Shaping a minibinder against an AlpA family regulator

The starting design is a helical minibinder of 90 residues, and the model cannot say with confidence how it sits on its target, an AlpA family phage regulatory protein from Castellaniella sp. All the structures and binding outcomes here are computed, and none has been measured.

Target sequence: MRSNTQKPERTQQRPAVIALPSEGFCSIRALAQPSGCTPWGRSSLFSLIRQGRFPAPERFSARCTRWRVEEIRRYLEDPRAWELAHAPQGSHAEAA

Starting binder: PGMSLSERELRRLRRRIVDLMDEFGLFVLRRARERGDEEEVERVQSFLTFLDNYREGRMSWSFIELVIEYFIKQRPKDFEEFLRELARRQ

Structure prediction before any mutation:
């Protein structure tokens, strides 16, 4: 296949990816597929959150749930390192 | 030069992996379109966008590795068939 120009032969139109703000908070739409910056849909993302494998949101009200963009960027830089630093169960498992 | 030989070799290997995943993504995309699975088409298009972002230096390897792992894990039959097709081209 091709490694450089994939636009015309790969797809008709790709969904726009929502850019994260430089600071502050973002909503689930900036994170979850199809337009978000992670590969996961909503249910998968919340499953990861419950497992402690993705940054948890902050609830501002019953209908206002947001993520700190700083934490999301930290996660995206190195997800494995983030998971190791924030492992919830067996959190004392890695001494490495 | 700003980069050691082993780092250059690793970067080349990683790009070859991403190139292969591009081909797999297109394989999955074609099959999703043939069966009219619009949600899968969107998921695959997003996957291909992540690969582009990695090539452009916008993502770490550890992140794109998770993206690839998740994509394959959700599509074991497609991946097996893709590998069989690749083997026939040899």
């Amino acid at each position: 296949m091709r490694s450089n120009t994939q636009k015309p032969e790969r797809t008709q139109q790709r969904p726009a990816v929502i850019a994260l703000p430089s600071e502050g908070f973002c909503s689930i739409r900036a994170l979850a597929q199809p337009s978000g910056c992670t590969p996961w849909g909503r249910s998968s993302l919340f499953s990861l959150i419950r497992q402690g494998r993705f940054p948890a949101p902050e609830r501002f009200s019953a209908r206002c749930t947001r993520w700190r963009v700083e934490e999301i960027r930290r996660y995206l830089e190195d997800p494995r390192a983030w998971e190791l630093a924030h492992a919830p169960q067996g959190s004392h498992a890695e001494a490495a | 030069p700003g980069m050691s030989l082993s780092e250059r070799e690793l970067r080349r290997l990683r790009r070859r992996i991403v190139d292969l995943m591009d081909e797999f993504g297109l394989f999955v995309l074609r099959r999703a379109r043939e069966r009219g699975d619009e949600e899968e088409v969107e998921r695959v298009q997003s996957f291909l966008t992540f690969l582009d972002n990695y090539r452009e230096g916008r993502m770490s390897w550890s992140f794109i590795e998770l993206v690839i792992e998740y994509f394959i894990k959700q599509r074991p039959k497609d991946f097996e068939e893709f590998l069989r097709e690749l083997a026939r081209r040899q």

Each step edits the template, meaning the best binder so far, and is judged against it.

1. Q: Say we engineer F to M at position 63, L to V at 66 and L to R at 86. Gain, loss or no real change in predicted binding?

A: Gain, and this becomes the template. A defined pose appears, with the binder's third helix laying M63 against target Y75, L76 and P79, and V66 against target W40 and P79. Flexible methionine and compact valine plausibly fit this hydrophobic patch better than their predecessors. Binder R86 makes no lasting contact, though the edits' separate contributions are unknown.

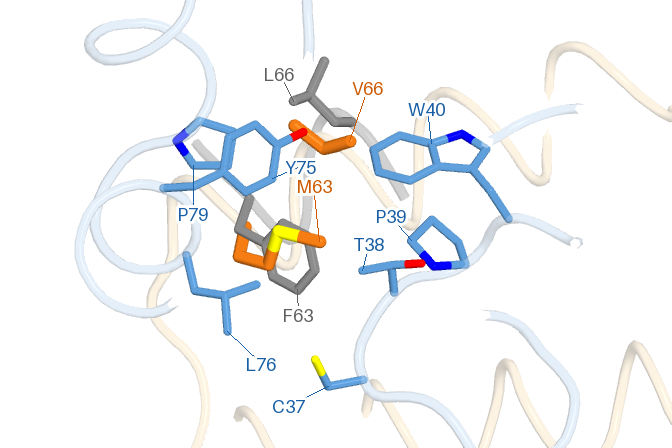
F to M at 63 and L to V at 66 near target W40, Y75, L76 and P79, with old side chains gray, new ones orange and target residues blue. In every panel, a dashed line is a polar contact in that particular model; the text counts only contacts that most of the models share.

2. Q: Rate D to E at position 22 with F to K at 50: helps, hurts or neutral?

A: Hurts badly in the prediction, leaving no reliable pose. Binder D22 has no regular partner, but F50, on the second helix, rests on target C37, T38 and P39. Putting a charge on that largely nonpolar loop is the likelier problem.

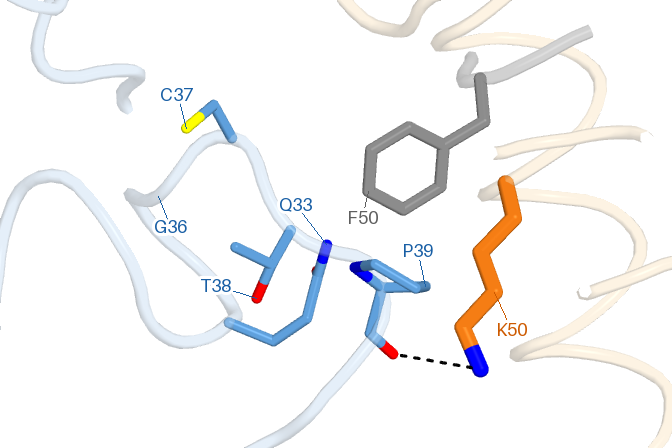
F to K at 50 beside target C37, T38 and P39.

3. Q: Which way does predicted affinity move with F to H at position 50 and M to F at 63?

A: Sharply downward, and the placement becomes uncertain. Histidine offers the target's C37 to P39 loop a more polar ring, while position 63 regains the rigid phenylalanine of the starting design. Either could spoil the packing.

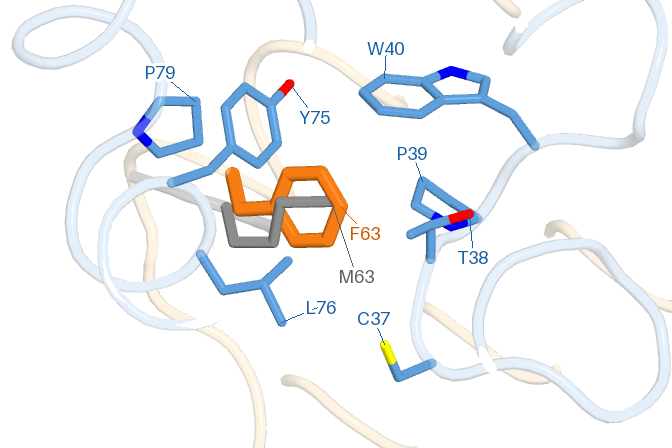
M to F at 63 near target Y75, L76 and P79.

4. Q: Suppose we introduce D to P at position 22, R to N at 55 and M to S at 63. Predicted gain, loss or no real change?

A: A large loss, with no settled pose. Binder D22 and R55 have no steady hold on the target, but proline may disrupt the first helix. Serine is probably too short and polar to cover target Y75, L76 and P79 as methionine does.

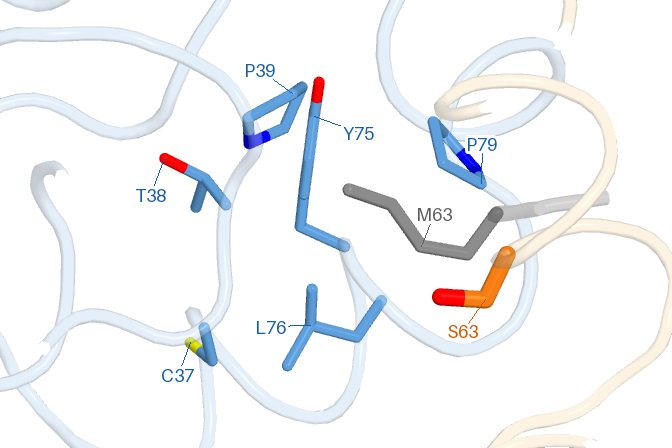
M to S at 63, overlaid on the template's pose, near target Y75, L76 and P79.

5. Q: How do E to Y at position 42, M to S at 63 and V to I at 66 rate: helpful, harmful or neutral?

A: Very harmful, the model predicts, and docking turns unreliable. Binder E42 only grazes target P34, so suspicion falls on the third helix. Serine again removes hydrophobic surface, and isoleucine may crowd target W40 and P79.

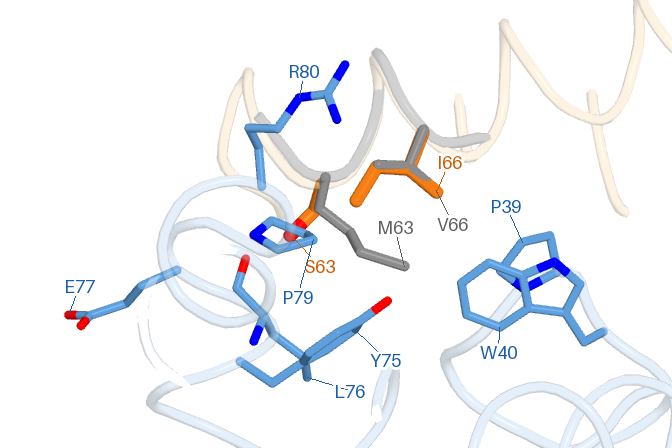
M to S at 63 and V to I at 66, overlaid on the template's pose, near target W40, L76 and P79.

6. Q: Where does computed affinity go with L to D at position 26, Q to H at 45 and F to W at 50?

A: Far downward, without a dependable pose. In the template, L26 has no stable target contact and Q45 just brushes target E9. Tryptophan may be too bulky for F50's place against target C37, T38 and P39.

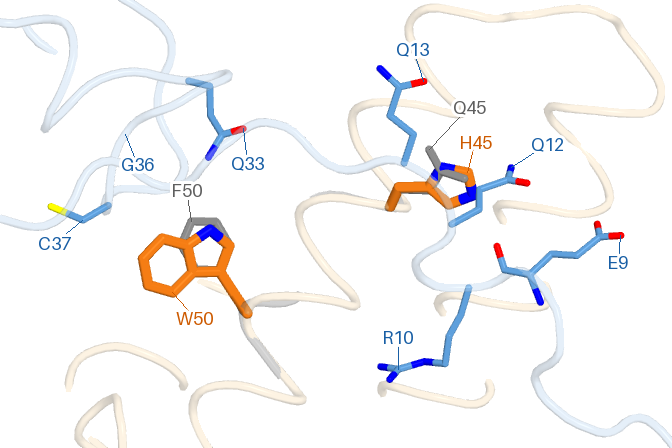
F to W at 50 and Q to H at 45, overlaid on the template's pose, near target E9, Q33 and C37.

7. Q: Say we build in V to E at position 67 and R to W at 89. Gain, loss or no real change in modelled binding?

A: A heavy loss, and the pose is no longer clear. Replacing binder R89 removes a like charge near target R2, which ought to be welcome. But binder V67 sits against target P39, whose nonpolar ring is probably a poor neighbour for glutamate.

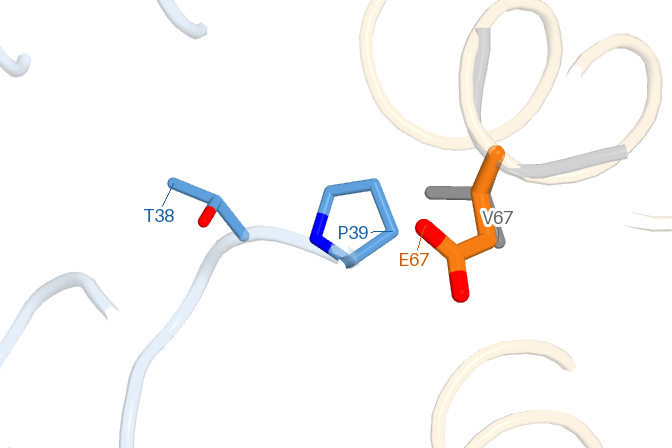
V to E at 67, overlaid on the template's pose, beside target T38 and P39.

8. Q: Rate T to E at position 49, V to Y at 67 and Q to Y at 90: helps, hurts or neutral?

A: Hurts severely in the model, which finds no convincing placement. Binder T49 leans on target R14, so glutamate might seem attractive, but it may not fit. Tyrosine could likewise overfill valine's spot on target P39. The binder's terminal Q90 has no contact to lose.

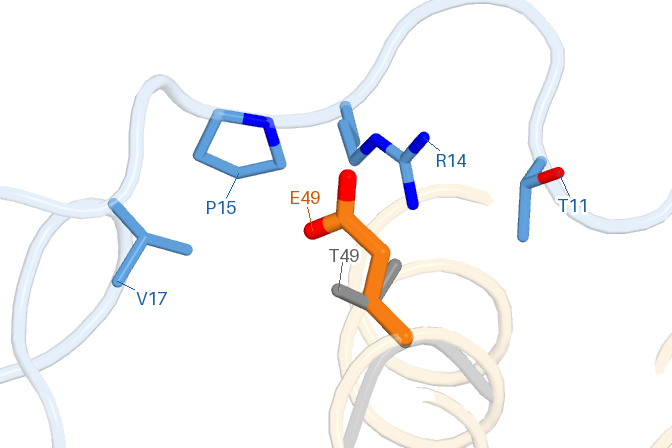
T to E at 49, overlaid on the template's pose, near target R14, P15 and V17.

9. Q: Which way does predicted affinity move with L to N at position 26, T to S at 49, F to L at 50 and N to L at 53?

A: Strongly upward, giving a new template with a shifted pose. Where threonine lay against target R14, binder S49 hydrogen-bonds to the backbone of target P15. Binder L50 trades target T38 and P39 for V17 while keeping C37. L53 also reaches that valine, a natural partner for leucine, and N26 skims target R14; neither position had a steady contact before.

Elsewhere, binder S46 gains packing and a backbone hydrogen bond at target P34, binder L48 meets target R14, and binder S62 loses its hydrogen bond to target D78. The broader grip of the second helix probably explains the gain, but no single edit can claim it.

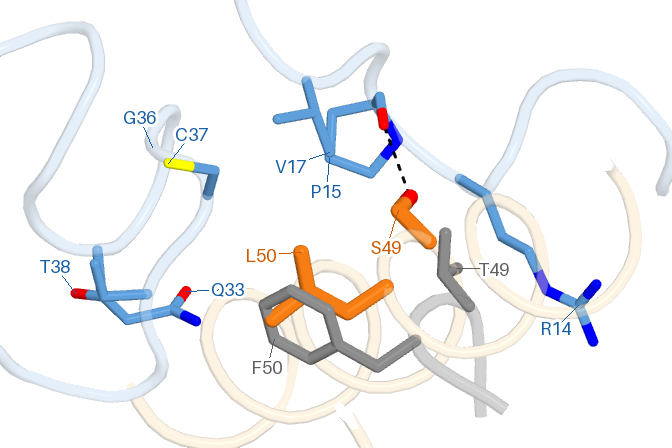
F to L at 50 and T to S at 49 near target R14, P15, V17 and C37.

10. Q: Suppose we make N to F at position 26, L to Y at 29, E to I at 42 and M to Y at 59. Predicted gain, loss or no real change?

A: Loss, so the template stays. Binder F26 packs against target R10, and Y59 turns a faint touch on target C37 into a backbone hydrogen bond. Position 42 keeps target P34, and position 29 still has no partner. Target R10 also gains a salt bridge from binder D22 and packing from L48. Binder M63 lets go of target T38, but the contacts do not clearly explain the decline.

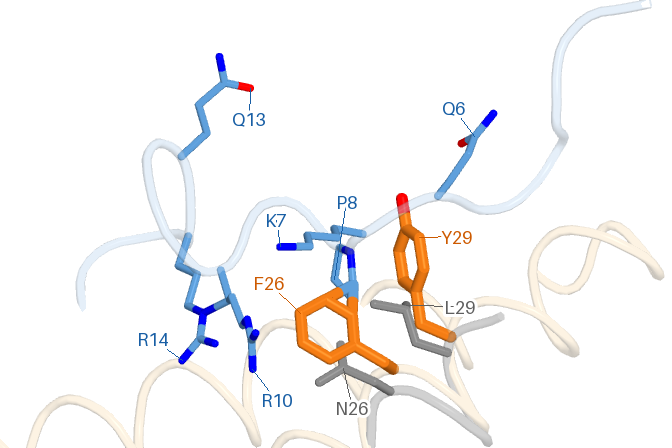
N to F at 26 and L to Y at 29 near target R10 and R14.

11. Q: Rate D to E at position 22 with I to A at 64: helps, hurts or neutral?

A: Helps, by the prediction, and both edits join the template. Binder D22's salt bridge with target R14 fades to a glancing contact, neither residue at 64 holds the target, and binder L50 swaps target V17 for P39. These contacts offer no obvious reason for the gain. E22 being acceptable here does add to the suspicion of lysine in step 2.

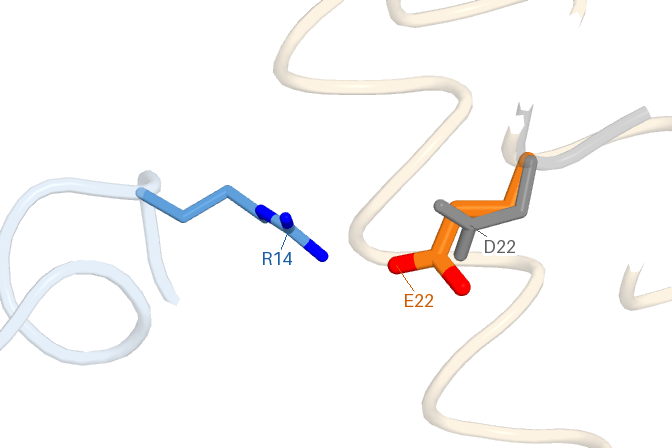
D to E at 22 beside target R14.

12. Q: In which direction do M to V at position 63 and V to M at 66 push expected affinity?

A: Steeply downward, and the pose becomes doubtful. The swap keeps the composition, so shape seems to matter. Valine may fall short of target T38, L76 and P79, while methionine may be too long beside target W40 and P79.

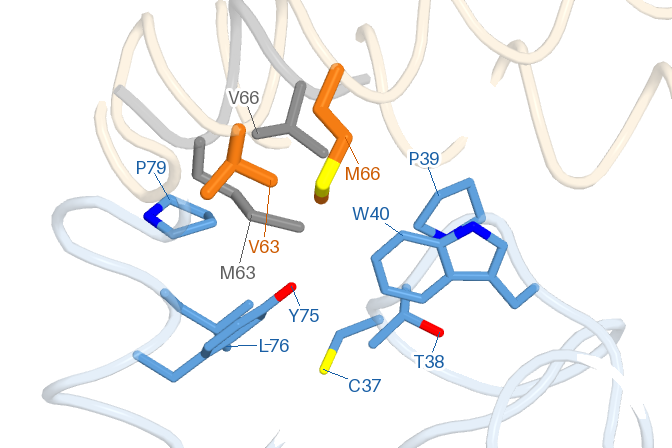
M to V at 63 and V to M at 66 near target T38, W40, L76 and P79.

13. Q: Say we engineer S to E at position 46, D to N at 52, S to N at 62 and V to A at 66. Predicted gain, loss or no real change?

A: A major loss, with no trustworthy pose. Binder S46 hydrogen-bonds to target Q33 and the P34 backbone, a job glutamate is poorly suited to. Asparagine cannot keep binder D52's salt bridge to target R14. The other edits alter packing on target D78, W40 and P79, so blame is hard to assign.

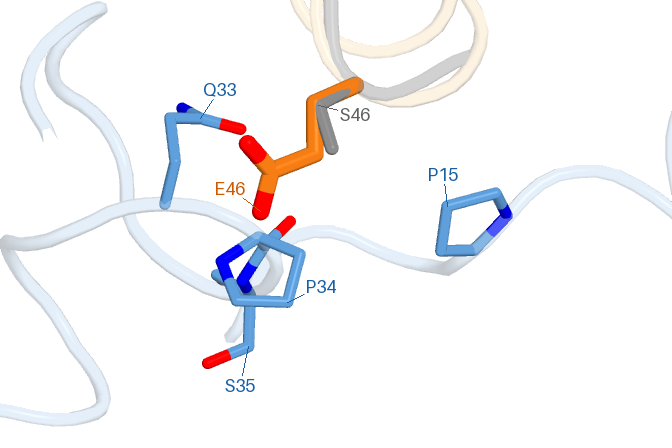
S to E at 46, overlaid on the template's pose, near target Q33 and P34.

14. Q: Rate E to D at position 42, L to M at 48, S to T at 49 and M to A at 59: helps, hurts or neutral?

A: Hurts greatly in the calculation, which cannot place the binder securely. The template uses these positions to meet target P34, R14, the P15 backbone and, lightly, C37. Threonine is tolerated in the earlier pose, but its extra methyl may hinder the hydrogen bond in this one.

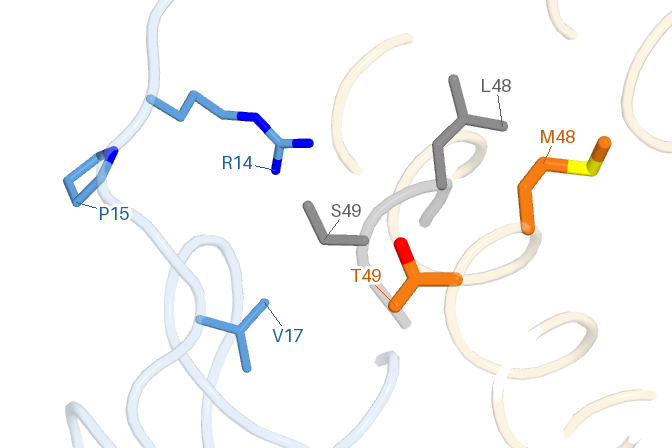
S to T at 49 and L to M at 48 near target R14, P15 and V17.

15. Q: Which way does modelled affinity move with P to N at position 1, S to T at 49, S to R at 62 and M to I at 63?

A: Far downward, with the pose unresolved. Binder P1 has no steady contact, and threonine again threatens the bond to target P15. Arginine might pair with target D78 but is much larger than the serine resting there, and branched isoleucine may not follow methionine's path across target T38, L76 and P79.

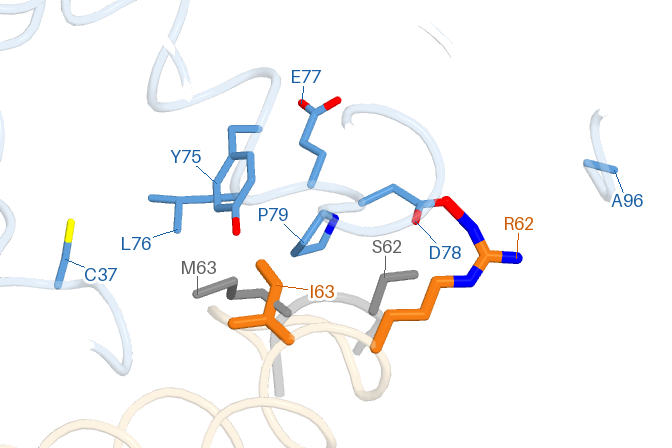
M to I at 63 and S to R at 62 near target L76, D78 and P79.

16. Q: Suppose we add L to Y at position 48, L to F at 50, S to Y at 60 and V to I at 66. Predicted gain, loss or no real change?

A: A large loss, and no firm pose emerges. Every edit adds bulk, at target R14, C37 and P39, E77, and W40 and P79 respectively. Tyrosine probably also breaks the hydrogen bonds from the binder's loop residue S60 to the backbone of target L76 and E77. Phenylalanine at 50 is workable earlier, so it need not be the culprit.

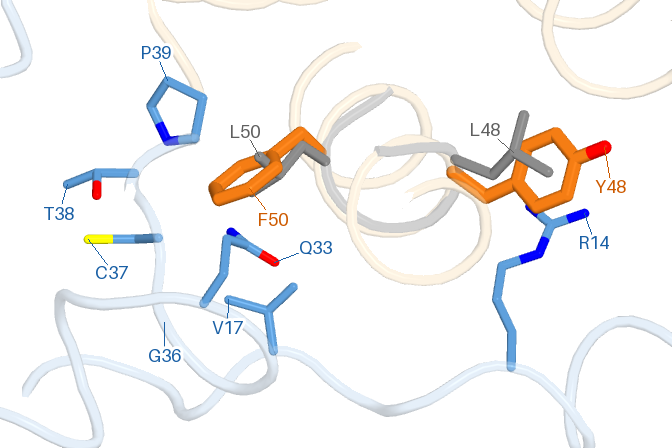
L to F at 50 and L to Y at 48, overlaid on the template's pose, near target R14, C37 and P39.

The best design overall comes from step 11 and carries the edits of steps 1, 9 and 11. It is predicted to bind far better than the start, with a confidently modelled interface.

Final binder: PGMSLSERELRRLRRRIVDLMEEFGNFVLRRARERGDEEEVERVQSFLSLLDLYREGRMSWSMAEVVIEYFIKQRPKDFEEFLRERARRQ

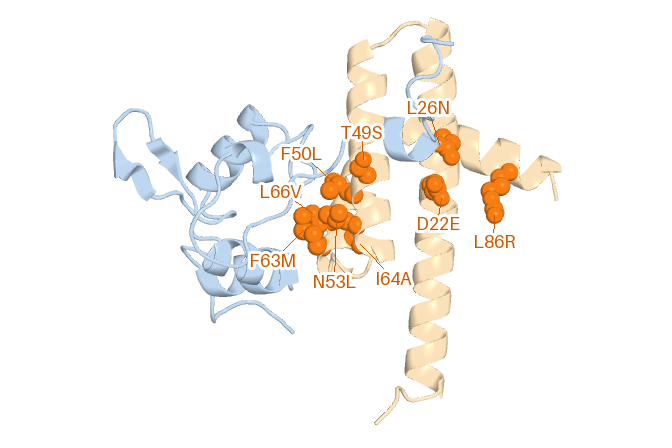
The final complex, with the target pale blue, the binder pale orange and side chains that differ from the start as orange spheres.

So what does this target want? The predictions favor closely fitting hydrophobic side chains on the binder's third helix: methionine at 63 for target T38, L76 and P79, valines at 66 and 67 for target W40, P79 and P39, and tyrosine at 70 across target P39 and W40. On the second helix, they favor leucines at 50 and 53 for target C37, P39 and V17.

They also favor small serines at binder positions 46, 49 and 60, which hydrogen-bond to the target's backbone, and at 62, against target D78. Binder Q45 and L48 flank target R14 while D52 supplies the opposite charge, and binder E42 rests on target P34.

Edits always come in groups here, so individual verdicts are inferences. Still, the predictions argue against charge at 50 or 67, extra bulk at the serines or valines, and replacing M63, even with another hydrophobic residue.